# Loop mutations in an antibody Fv against a DUF3572 protein

Target, a DUF3572 domain-containing protein from Pseudomonadota: MKSEQAETIALQALSFLVRDDKLLSHFLMTTGLTPQELKKRIREPDLLGGVLDAILSNDTILLDFCNATSLSPETIVMARRALPGGFTIE

Starting antibody Fv: VH: EVQLVESGGGLVQPGGSLRLSCAASGFTFSSYEMNWVRQAPGKGLEWVSWIRADYDYSYYADSVKGRFTISRDNAKNSLSLQMNSLRDEDTAVYYCARVDSSGDDYGLDVWGQGTTVTVSS VL: DIQMTQSPSSVSASVGDRVTITCRASQGIFDSLAWYQQKPGKAPKFLIYAASTLQSGVPSRFSGSGSGTDFTLTISSLQPEDFATYYCLQDLVISLTFGGGTKVEIK

Backbone model:
Amino acid sequence: MKSEQAETIALQALSFLVRDDKLLSHFLMTTGLTPQELKKRIREPDLLGGVLDAILSNDTILLDFCNATSLSPETIVMARRALPGGFTIE
Amino acid sequence: EVQLVESGGGLVQPGGSLRLSCAASGFTFSSYEMNWVRQAPGKGLEWVSWIRADYDYSYYADSVKGRFTISRDNAKNSLSLQMNSLRDEDTAVYYCARVDSSGDDYGLDVWGQGTTVTVSS
Amino acid sequence: DIQMTQSPSSVSASVGDRVTITCRASQGIFDSLAWYQQKPGKAPKFLIYAASTLQSGVPSRFSGSGSGTDFTLTISSLQPEDFATYYCLQDLVISLTFGGGTKVEIK
Repeated sequence: MKSEQAETIALQALSFLVRDDKLLSHFLMTTGLTPQELKKRIREPDLLGGVLDAILSNDTILLDFCNATSLSPETIVMARRALPGGFTIE
Repeated sequence: EVQLVESGGGLVQPGGSLRLSCAASGFTFSSYEMNWVRQAPGKGLEWVSWIRADYDYSYYADSVKGRFTISRDNAKNSLSLQMNSLRDEDTAVYYCARVDSSGDDYGLDVWGQGTTVTVSS
Repeated sequence: DIQMTQSPSSVSASVGDRVTITCRASQGIFDSLAWYQQKPGKAPKFLIYAASTLQSGVPSRFSGSGSGTDFTLTISSLQPEDFATYYCLQDLVISLTFGGGTKVEIK
């Protein structure tokens, strides 16, 4: 998978994640990001890897995202592998 | 003296194609993210697409995904929007807009005057 | 998508009036809210960013406030050049969302 395709999938994941106050708040808390850091870092591939890690960490979230986008879980894993960095979910 | 000028609007039939251009001047174009925003007659503003500053990484509104392609030529200070499979609901004034990344605001600080696209049979 | 609800949809006012426009996000967006002014046939003009910070060159009669989900634009003493439509914008994420607009008209 090319990095551009992986970044597009990760932005879809971010848009999905921010639609829910609980998911967004949890993401910011577990990553330690402020809202300003989020806005800056969505321009950077290493945050985008962390967004996919957040989606992949919970089967219910992953399935909801895959249903919303018609993407397979395998495609999400491939996108994650094509991106550098990431956040520790825990 | 920062300026954005759109061109390429016109009348087109449903299912047709049109390519919009946006000429940038008075700033270092390659350093700024760019957007297309549209406004249907008598309606509000709707975001269409975004493109990153340093290469062709882009994102789209669901309403245009798969039909529109944003691109840029940093050597020519030019932004483009290729619009395919046009529909009646795509009728609007199309603006190009620059993202202000100075400070931490990321708002759209500079807008062109717009170019009109009319999709009608 | 983050939905932005503006109210009122229009307001009739006289020169010198205090005008208040509200914008509500469907979820928390912190202070990632901008305000724009648009006159007929013209592109939007950037007024306020980060909910409350005036863009350079914007008159001090304009002010913004709020955080989280509820935001307000206030014009303390309406001038003839302020009759326009005002839009809020969430810029928390790349998929930007505008409010529906508020038309400020002469009474």

The target site was mostly helical, with nonpolar residues such as L11, L14, V18, L24, P35, L38 and I42 alongside acidic E4, E7 and D21 and basic K39, K40 and R43. Numbering is sequential along each chain and follows no antibody scheme.

All structures and binding outcomes here were predicted, with no experiment behind them. The starting Fv, which had no reliable pose on the target, was the first running best.

## Across the heavy-chain and light-chain loops

Variant 1, heavy-chain Y57S/Y106F, was predicted to be looser than the running best. It removed an aromatic ring from CDR-H2 and a hydroxyl from CDR-H3. Neither design had a dependable pose, so no particular contact could be blamed.

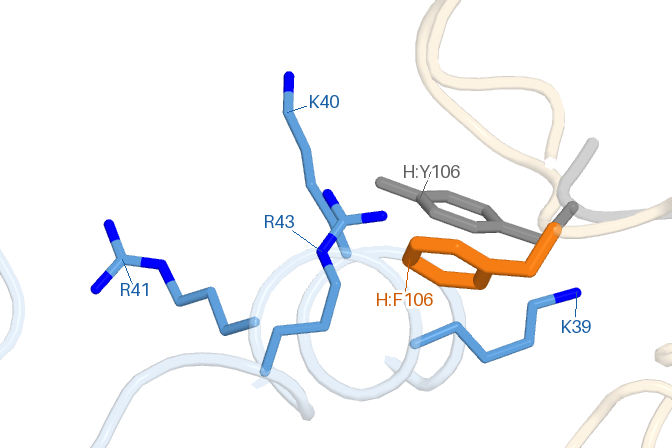
Heavy-chain Y106F near target K39, K40, R41 and R43, with the old side chain gray, the new one orange and target residues blue. Here and below, any dashes link polar atoms that lie close in one sampled model; the text goes by what most predictions agree on, which may be fewer bonds.

Applied to the running best, heavy-chain S101V/light-chain S95P disfavored predicted binding. Small polar serines gave way to a branched valine and a backbone-restricting proline. The placement of the Fv remained uncertain, and the variant was dropped.

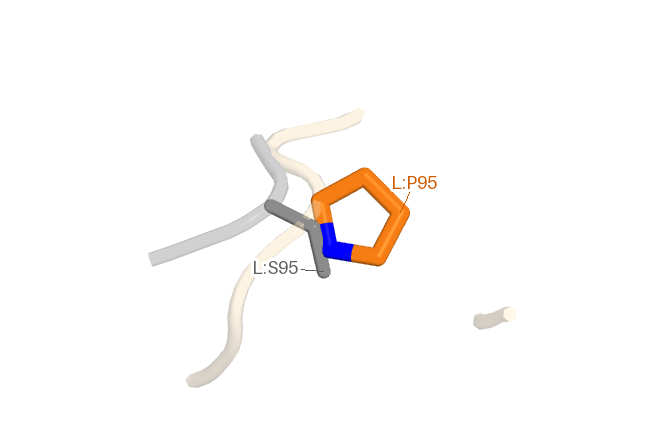
Light-chain S95P, with the old binder laid onto the new pose and no target residue close enough to draw.

Light-chain L92F/S95P likely made the Fv a looser binder, by prediction. CDR-L3 received both an aromatic ring and a proline, but there were no trustworthy contacts to separate their effects. Neither was kept.

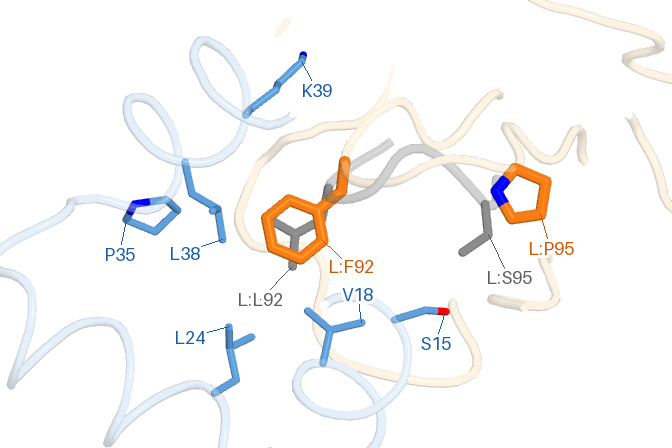
Light-chain L92F/S95P with target S15, V18, L24, P35, L38 and K39.

With heavy-chain E33Y/R52F/D105Y engineered in, the target was expected to find the Fv a looser partner. Replacing charges with aromatic rings across the heavy-chain loops offered more surface to bury, yet produced no settled pose.

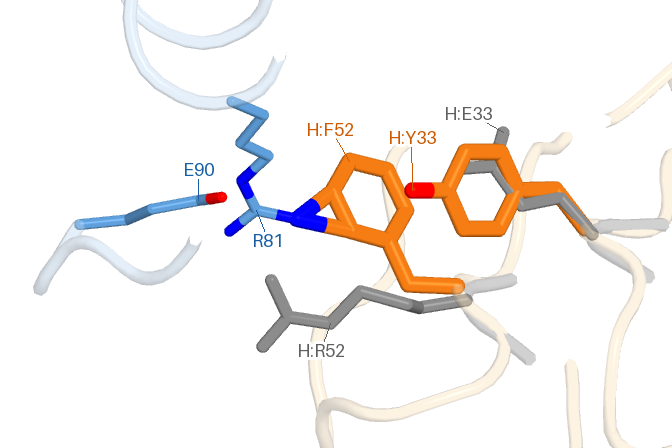
Heavy-chain R52F and E33Y with target R81 and E90, the old binder laid onto the new pose.

Taken as a pair, light-chain D31S/L92Q appeared to disfavor modelled binding. CDR-L1 lost a negative charge, and CDR-L3 traded a nonpolar side chain for an amide. The pose was again too uncertain to supply a reason.

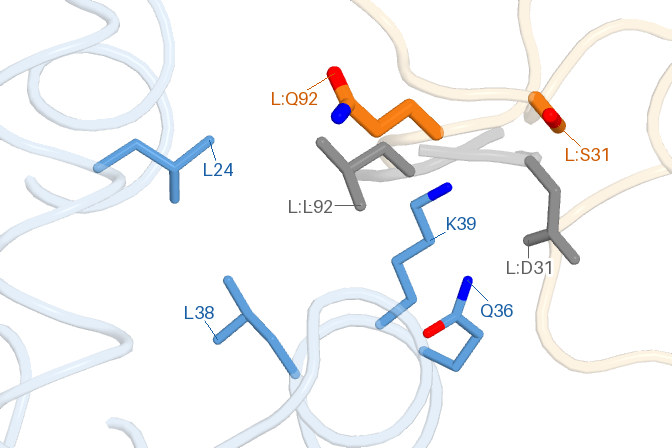
Light-chain L92Q and D31S with target L24, Q36, L38 and K39.

The prediction for heavy-chain R52W/D56S with light-chain S32R was impaired binding. Taking charges out of CDR-H2 and adding a long, positive side chain to CDR-L1 left the interface undefined. The starting Fv remained the running best.

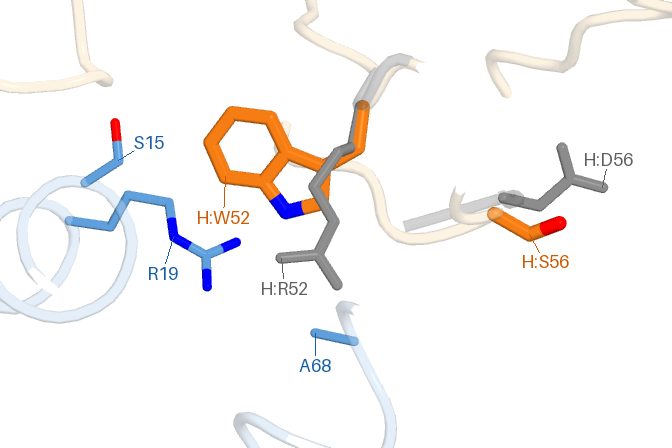
Heavy-chain R52W/D56S with target S15, R19 and A68, the old binder laid onto the new pose.

Variant 7, heavy-chain G103S/light-chain L92F, was predicted to be tighter and became the running best. A pose could now be read, in which light-chain F92 rested against target V18 and L24, a nonpolar surface suited to a phenyl ring. Heavy-chain S103 made no consistent target contact, although replacing glycine may have restrained CDR-H3.

The new packing was a plausible source of the gain, but neither mutation was tested alone. Light-chain L92F had fared worse alongside S95P, so its company evidently mattered.

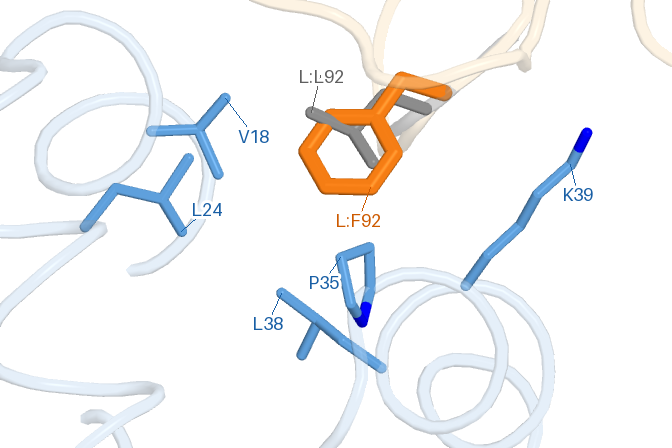
Light-chain L92F with target V18, L24, P35, L38 and K39.

## CDR-H2 and the light-chain side of the interface

Applied to the running best, heavy-chain Y55A/light-chain F92M strongly disfavored predicted binding. Heavy-chain Y55 had lain against target P45, and light-chain F92 against target V18 and L24. With a short alanine and a flexible methionine in their places, the pose became unreliable. The lost ring packing probably mattered, though the cost could not be divided between the positions.

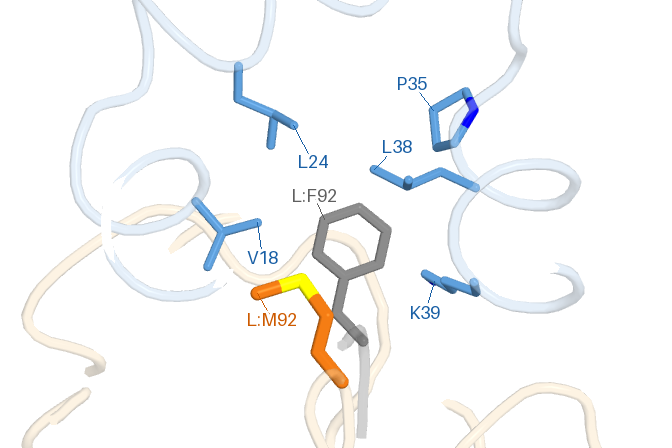
Light-chain F92M with target V18, L24, P35, L38 and K39.

Heavy-chain Y57F/light-chain S95P likely made a looser binder in the model. Heavy-chain Y57 had contacted target E7 and L11, while light-chain S95 had no regular partner, and the variant had no clear pose. Either the missing hydroxyl or a reshaped CDR-L3 could have been responsible. Light-chain S95P had now appeared in three unfavorable variants, never alone.

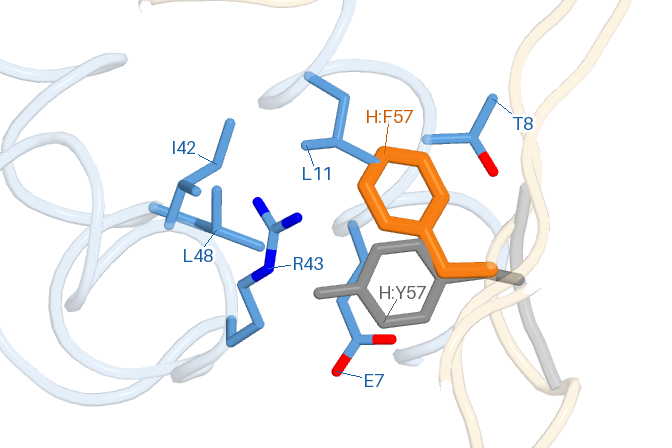
Heavy-chain Y57F with target E7, T8, L11, I42, R43 and L48, the variant laid onto the earlier design's pose.

With heavy-chain Y55F/light-chain D91W built in, the Fv was expected to be a far looser partner. Heavy-chain position 55 kept the ring that had met target P45, but light-chain position 91 lost the carboxylate that had formed a salt bridge with target K39. No dependable pose survived. Putting a bulky, neutral tryptophan opposite the lysine seemed the likelier cause, though this was not isolated. Variant 7 stayed the running best.

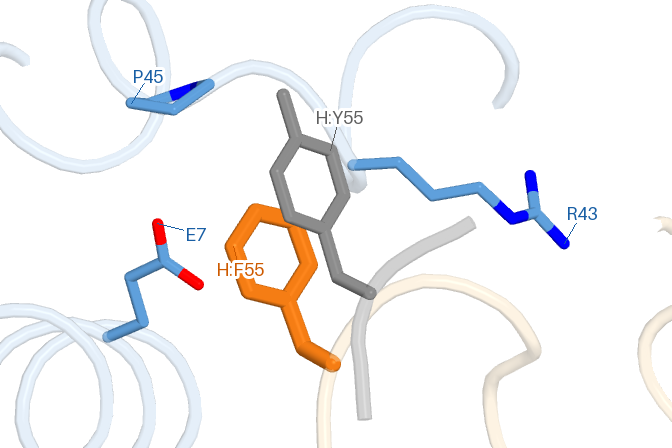
Heavy-chain Y55F with target E7, R43 and P45.

Taken together, heavy-chain Y59H and light-chain G28L/I94P appeared to favor modelled binding, and all were carried forward as variant 11. Heavy-chain H59 met target L11 as the tyrosine had, and light-chain L28, like the glycine, only grazed target D21. Light-chain P94 retained the isoleucine's contacts with target L11, L14 and I42 but not S15. Proline may have stiffened the loop while keeping a nonpolar face toward the target.

Elsewhere, heavy-chain Y57 gained a hydrogen bond to the target I42 backbone. Target K39 gained a salt bridge from heavy-chain D105 and packing from light-chain D91, while light-chain F92 slipped off target V18. The benefit may have come from this wider resettling, which could not be assigned to one mutation.

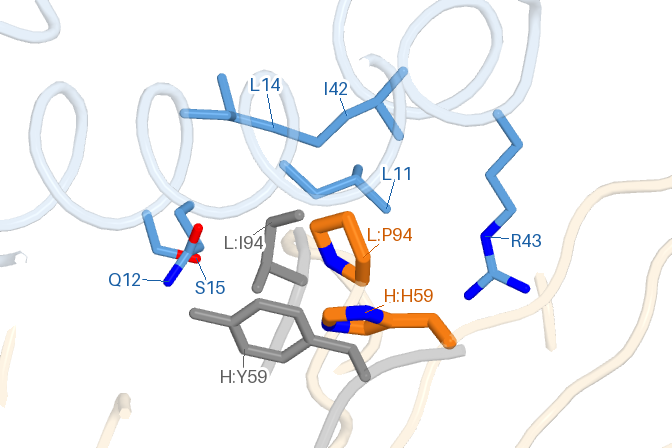
Light-chain I94P and heavy-chain Y59H with target L11, Q12, L14, S15, I42 and R43.

For heavy-chain S101T/light-chain L28G, the model returned greatly impaired binding. Heavy-chain position 101 had no lasting contact as either serine or threonine, and light-chain position 28 lost only its faint touch on target D21. Heavy-chain Y57 lost its bond to the target I42 backbone and light-chain F92 left target P35, while heavy-chain Y106 reached target K40. The mutated residues' own contacts did not explain so large a drop, which suggested an indirect effect on loop shape. Both mutations were discarded.

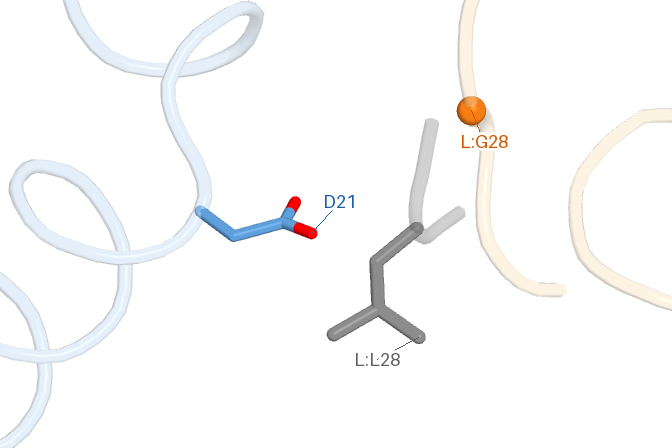
Light-chain L28G with target D21.

Variant 13, heavy-chain Y57F/H59Y, was computed to be looser than the running best and was set aside. Heavy-chain F57 kept target E7 and L11 and added T8, but lost R43, L48 and the hydrogen bond to the I42 backbone. Heavy-chain Y59 reached target T8 as well as L11.

Heavy-chain W50 and R52 both lost their packing against target R43, with R52 now meeting target P45 and forming a salt bridge to target E7. Heavy-chain Y106 gained contact with target K40 but lost its bond to the K39 backbone. Removing the hydroxyl at heavy-chain position 57 may have shifted CDR-H2 away from target R43.

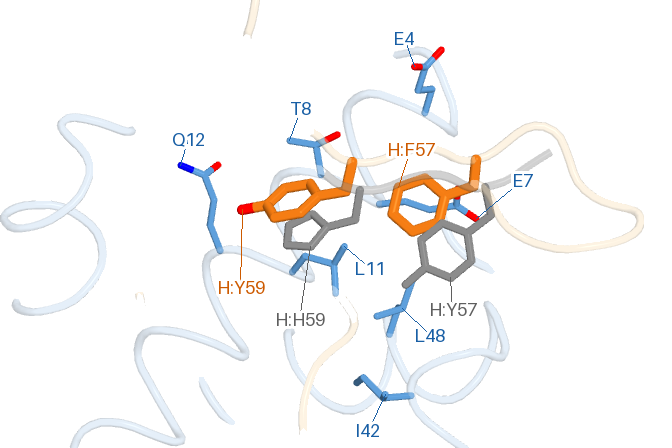
Heavy-chain Y57F/H59Y with target E4, E7, T8, L11, Q12, I42 and L48.

Applied to the running best, heavy-chain H59Y/light-chain L96W favored predicted binding, and this variant took its place. The restored heavy-chain Y59 spanned target T8 and L11, where histidine had reached only L11. Light-chain L96 had brushed target R43, and the tryptophan only skimmed target I42.

Heavy-chain D105 gained a hydrogen bond to target Q36, heavy-chain Y106 settled against target I42, and light-chain F92 regained target V18. Packing was lost between heavy-chain Y57 and target R43, heavy-chain D104 and target Q36, and light-chain D91 and target K39. The larger tryptophan may have acted by repositioning neighboring loops. Since heavy-chain H59Y also appeared in the unfavorable variant 13, its own contribution remained uncertain.

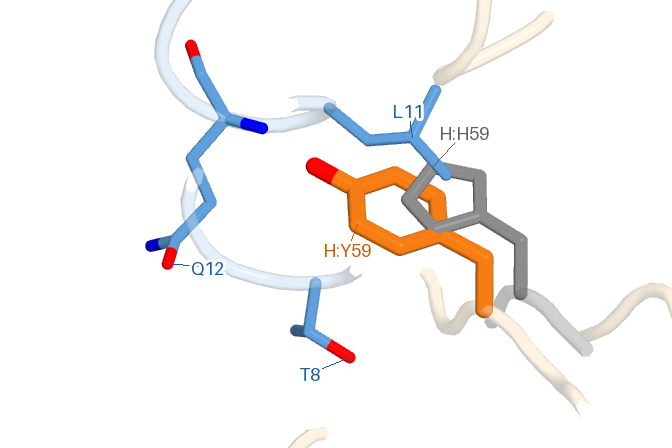
Heavy-chain H59Y with target T8, L11 and Q12.

## Around target K39, K40 and R43

Heavy-chain Y106L/light-chain F30Y likely made the Fv a looser binder, by prediction, and was not kept. Heavy-chain Y106 had lain against target K39, I42 and R43, hydrogen bonding to R43 and the K39 backbone. Leucine, with neither ring nor hydroxyl, held none of these contacts. Light-chain Y30 kept target P35 but lost L24, perhaps because a hydroxyl suited that nonpolar surface poorly.

Heavy-chain D105 also lost its bond to target Q36. New contacts from light-chain Q27 to target V18 and light-chain D31 to target Q36 apparently did not compensate.

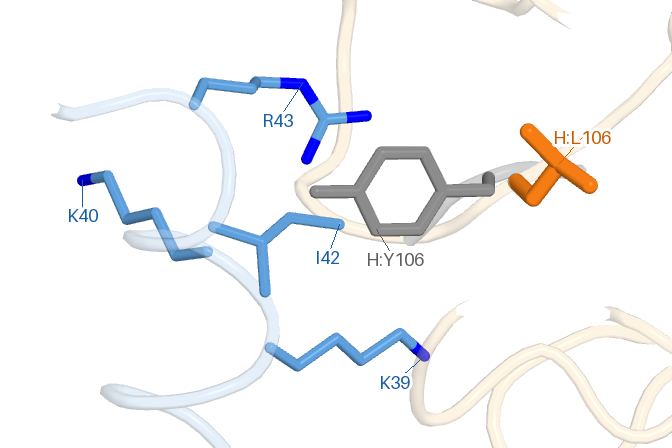
Heavy-chain Y106L with target K39, K40, I42 and R43.

With heavy-chain R52K/light-chain P94L introduced, the target was expected to find the Fv a looser partner. Heavy-chain R52 had rested along target R43 and hydrogen bonded to its backbone. Lysine touched target I42 and left its positive charge near R43 without that bond, plausibly an unfavorable trade. Light-chain position 94 moved from target I42 to L14 and S15.

The variant gained some contacts, including a hydrogen bond from the light-chain L28 backbone to target D21. However, heavy-chain E33, Y59 and D104 lost packing against target R43, T8 and K40, respectively. The running best was unchanged.

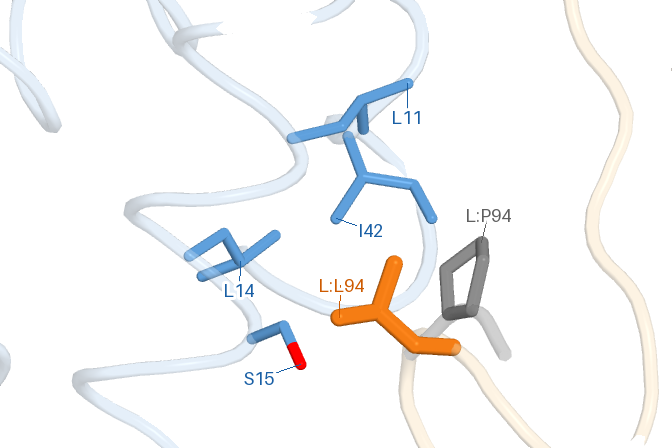
Light-chain P94L with target L11, L14, S15 and I42.

Taken as a pair, heavy-chain E33W/Y55K appeared to disfavor modelled binding strongly. Heavy-chain E33 had lain against target R43 in a salt bridge, whereas tryptophan found no stable partner. Heavy-chain position 55 had no consistent contact before or after, and heavy-chain D105 lost its bond to target Q36 and its packing against K39. The broken charge pair was the most direct explanation, although adding lysine against a basic site may also have hurt.

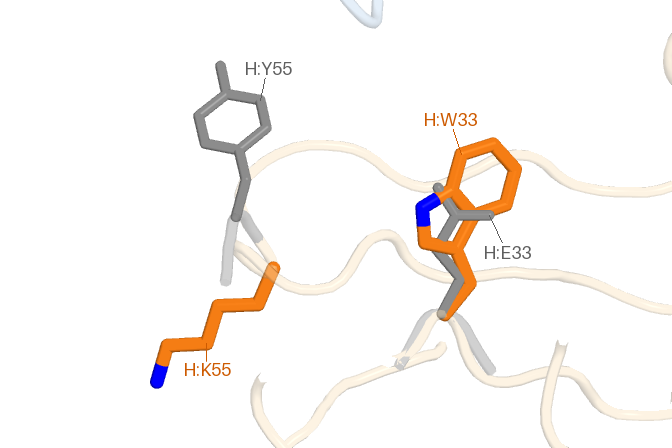
Heavy-chain E33W/Y55K, with the old binder laid onto the new pose and no target residue close enough to draw.

The prediction for heavy-chain D104Q with light-chain S32Y/D91E was greatly impaired binding. Heavy-chain D104 had formed a salt bridge with target K40, while target K39 had touched light-chain S32 and paired with light-chain D91. The mutations neutralized the first acid, enlarged the serine and lengthened the second acid, and the pose could no longer be trusted. Lost charge and crowding were both plausible causes.

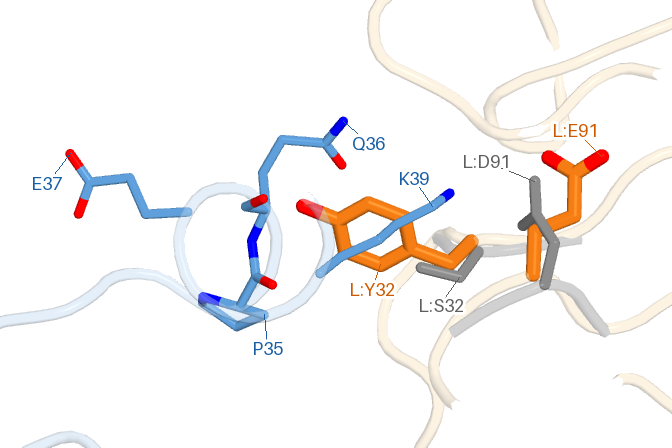
Light-chain S32Y/D91E with target P35, Q36, E37 and K39, the variant laid onto the earlier design's pose.

## The whole interface

The overall best was variant 14, carrying heavy-chain G103S and light-chain G28L/L92F/I94P/L96W, with heavy-chain position 59 back at tyrosine. It was predicted to bind far better than the start, with moderate confidence in its interface.

Final Fv: VH: EVQLVESGGGLVQPGGSLRLSCAASGFTFSSYEMNWVRQAPGKGLEWVSWIRADYDYSYYADSVKGRFTISRDNAKNSLSLQMNSLRDEDTAVYYCARVDSSSDDYGLDVWGQGTTVTVSS VL: DIQMTQSPSSVSASVGDRVTITCRASQLIFDSLAWYQQKPGKAPKFLIYAASTLQSGVPSRFSGSGSGTDFTLTISSLQPEDFATYYCLQDFVPSWTFGGGTKVEIK

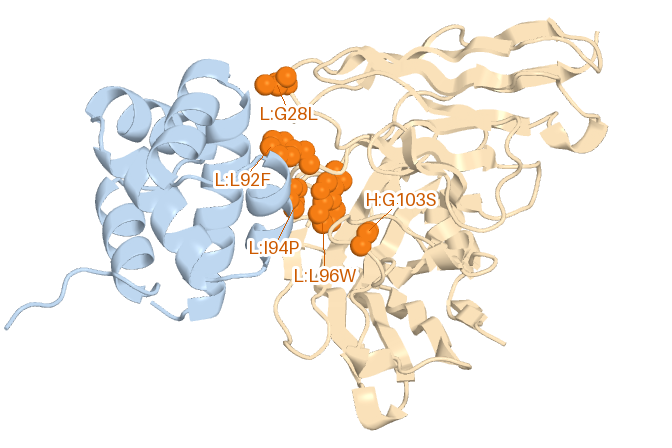
The whole final complex, with the target pale blue, the binder pale orange and side chains that differ from the start as orange spheres.

The predictions favored acids opposite the target's basic residues: heavy-chain E33 at target R43, heavy-chain D104 at target K40, and heavy-chain D105 and light-chain D91 at target K39. Heavy-chain Y106 and R52 combined packing with hydrogen bonds along the same stretch, and heavy-chain W50 covered target I42 and R43.

On the nonpolar surface, they favored a ring at light-chain F92 against target V18, L24, P35 and L38, flanked by nonpolar light-chain F30, V93 and P94. Heavy-chain tyrosines Y57 and Y59 covered target L11 and its polar neighbors. Heavy-chain S103 and light-chain L28 and W96 belonged to favorable combinations despite little direct contact.

Because every variant combined mutations, advice on single positions remains an inference. The predictions argued against neutralizing the paired acids, adding bulk beside target K39, removing the rings of light-chain F92 or heavy-chain Y55 and Y106, replacing heavy-chain R52 or Y57, and placing proline at light-chain position 95.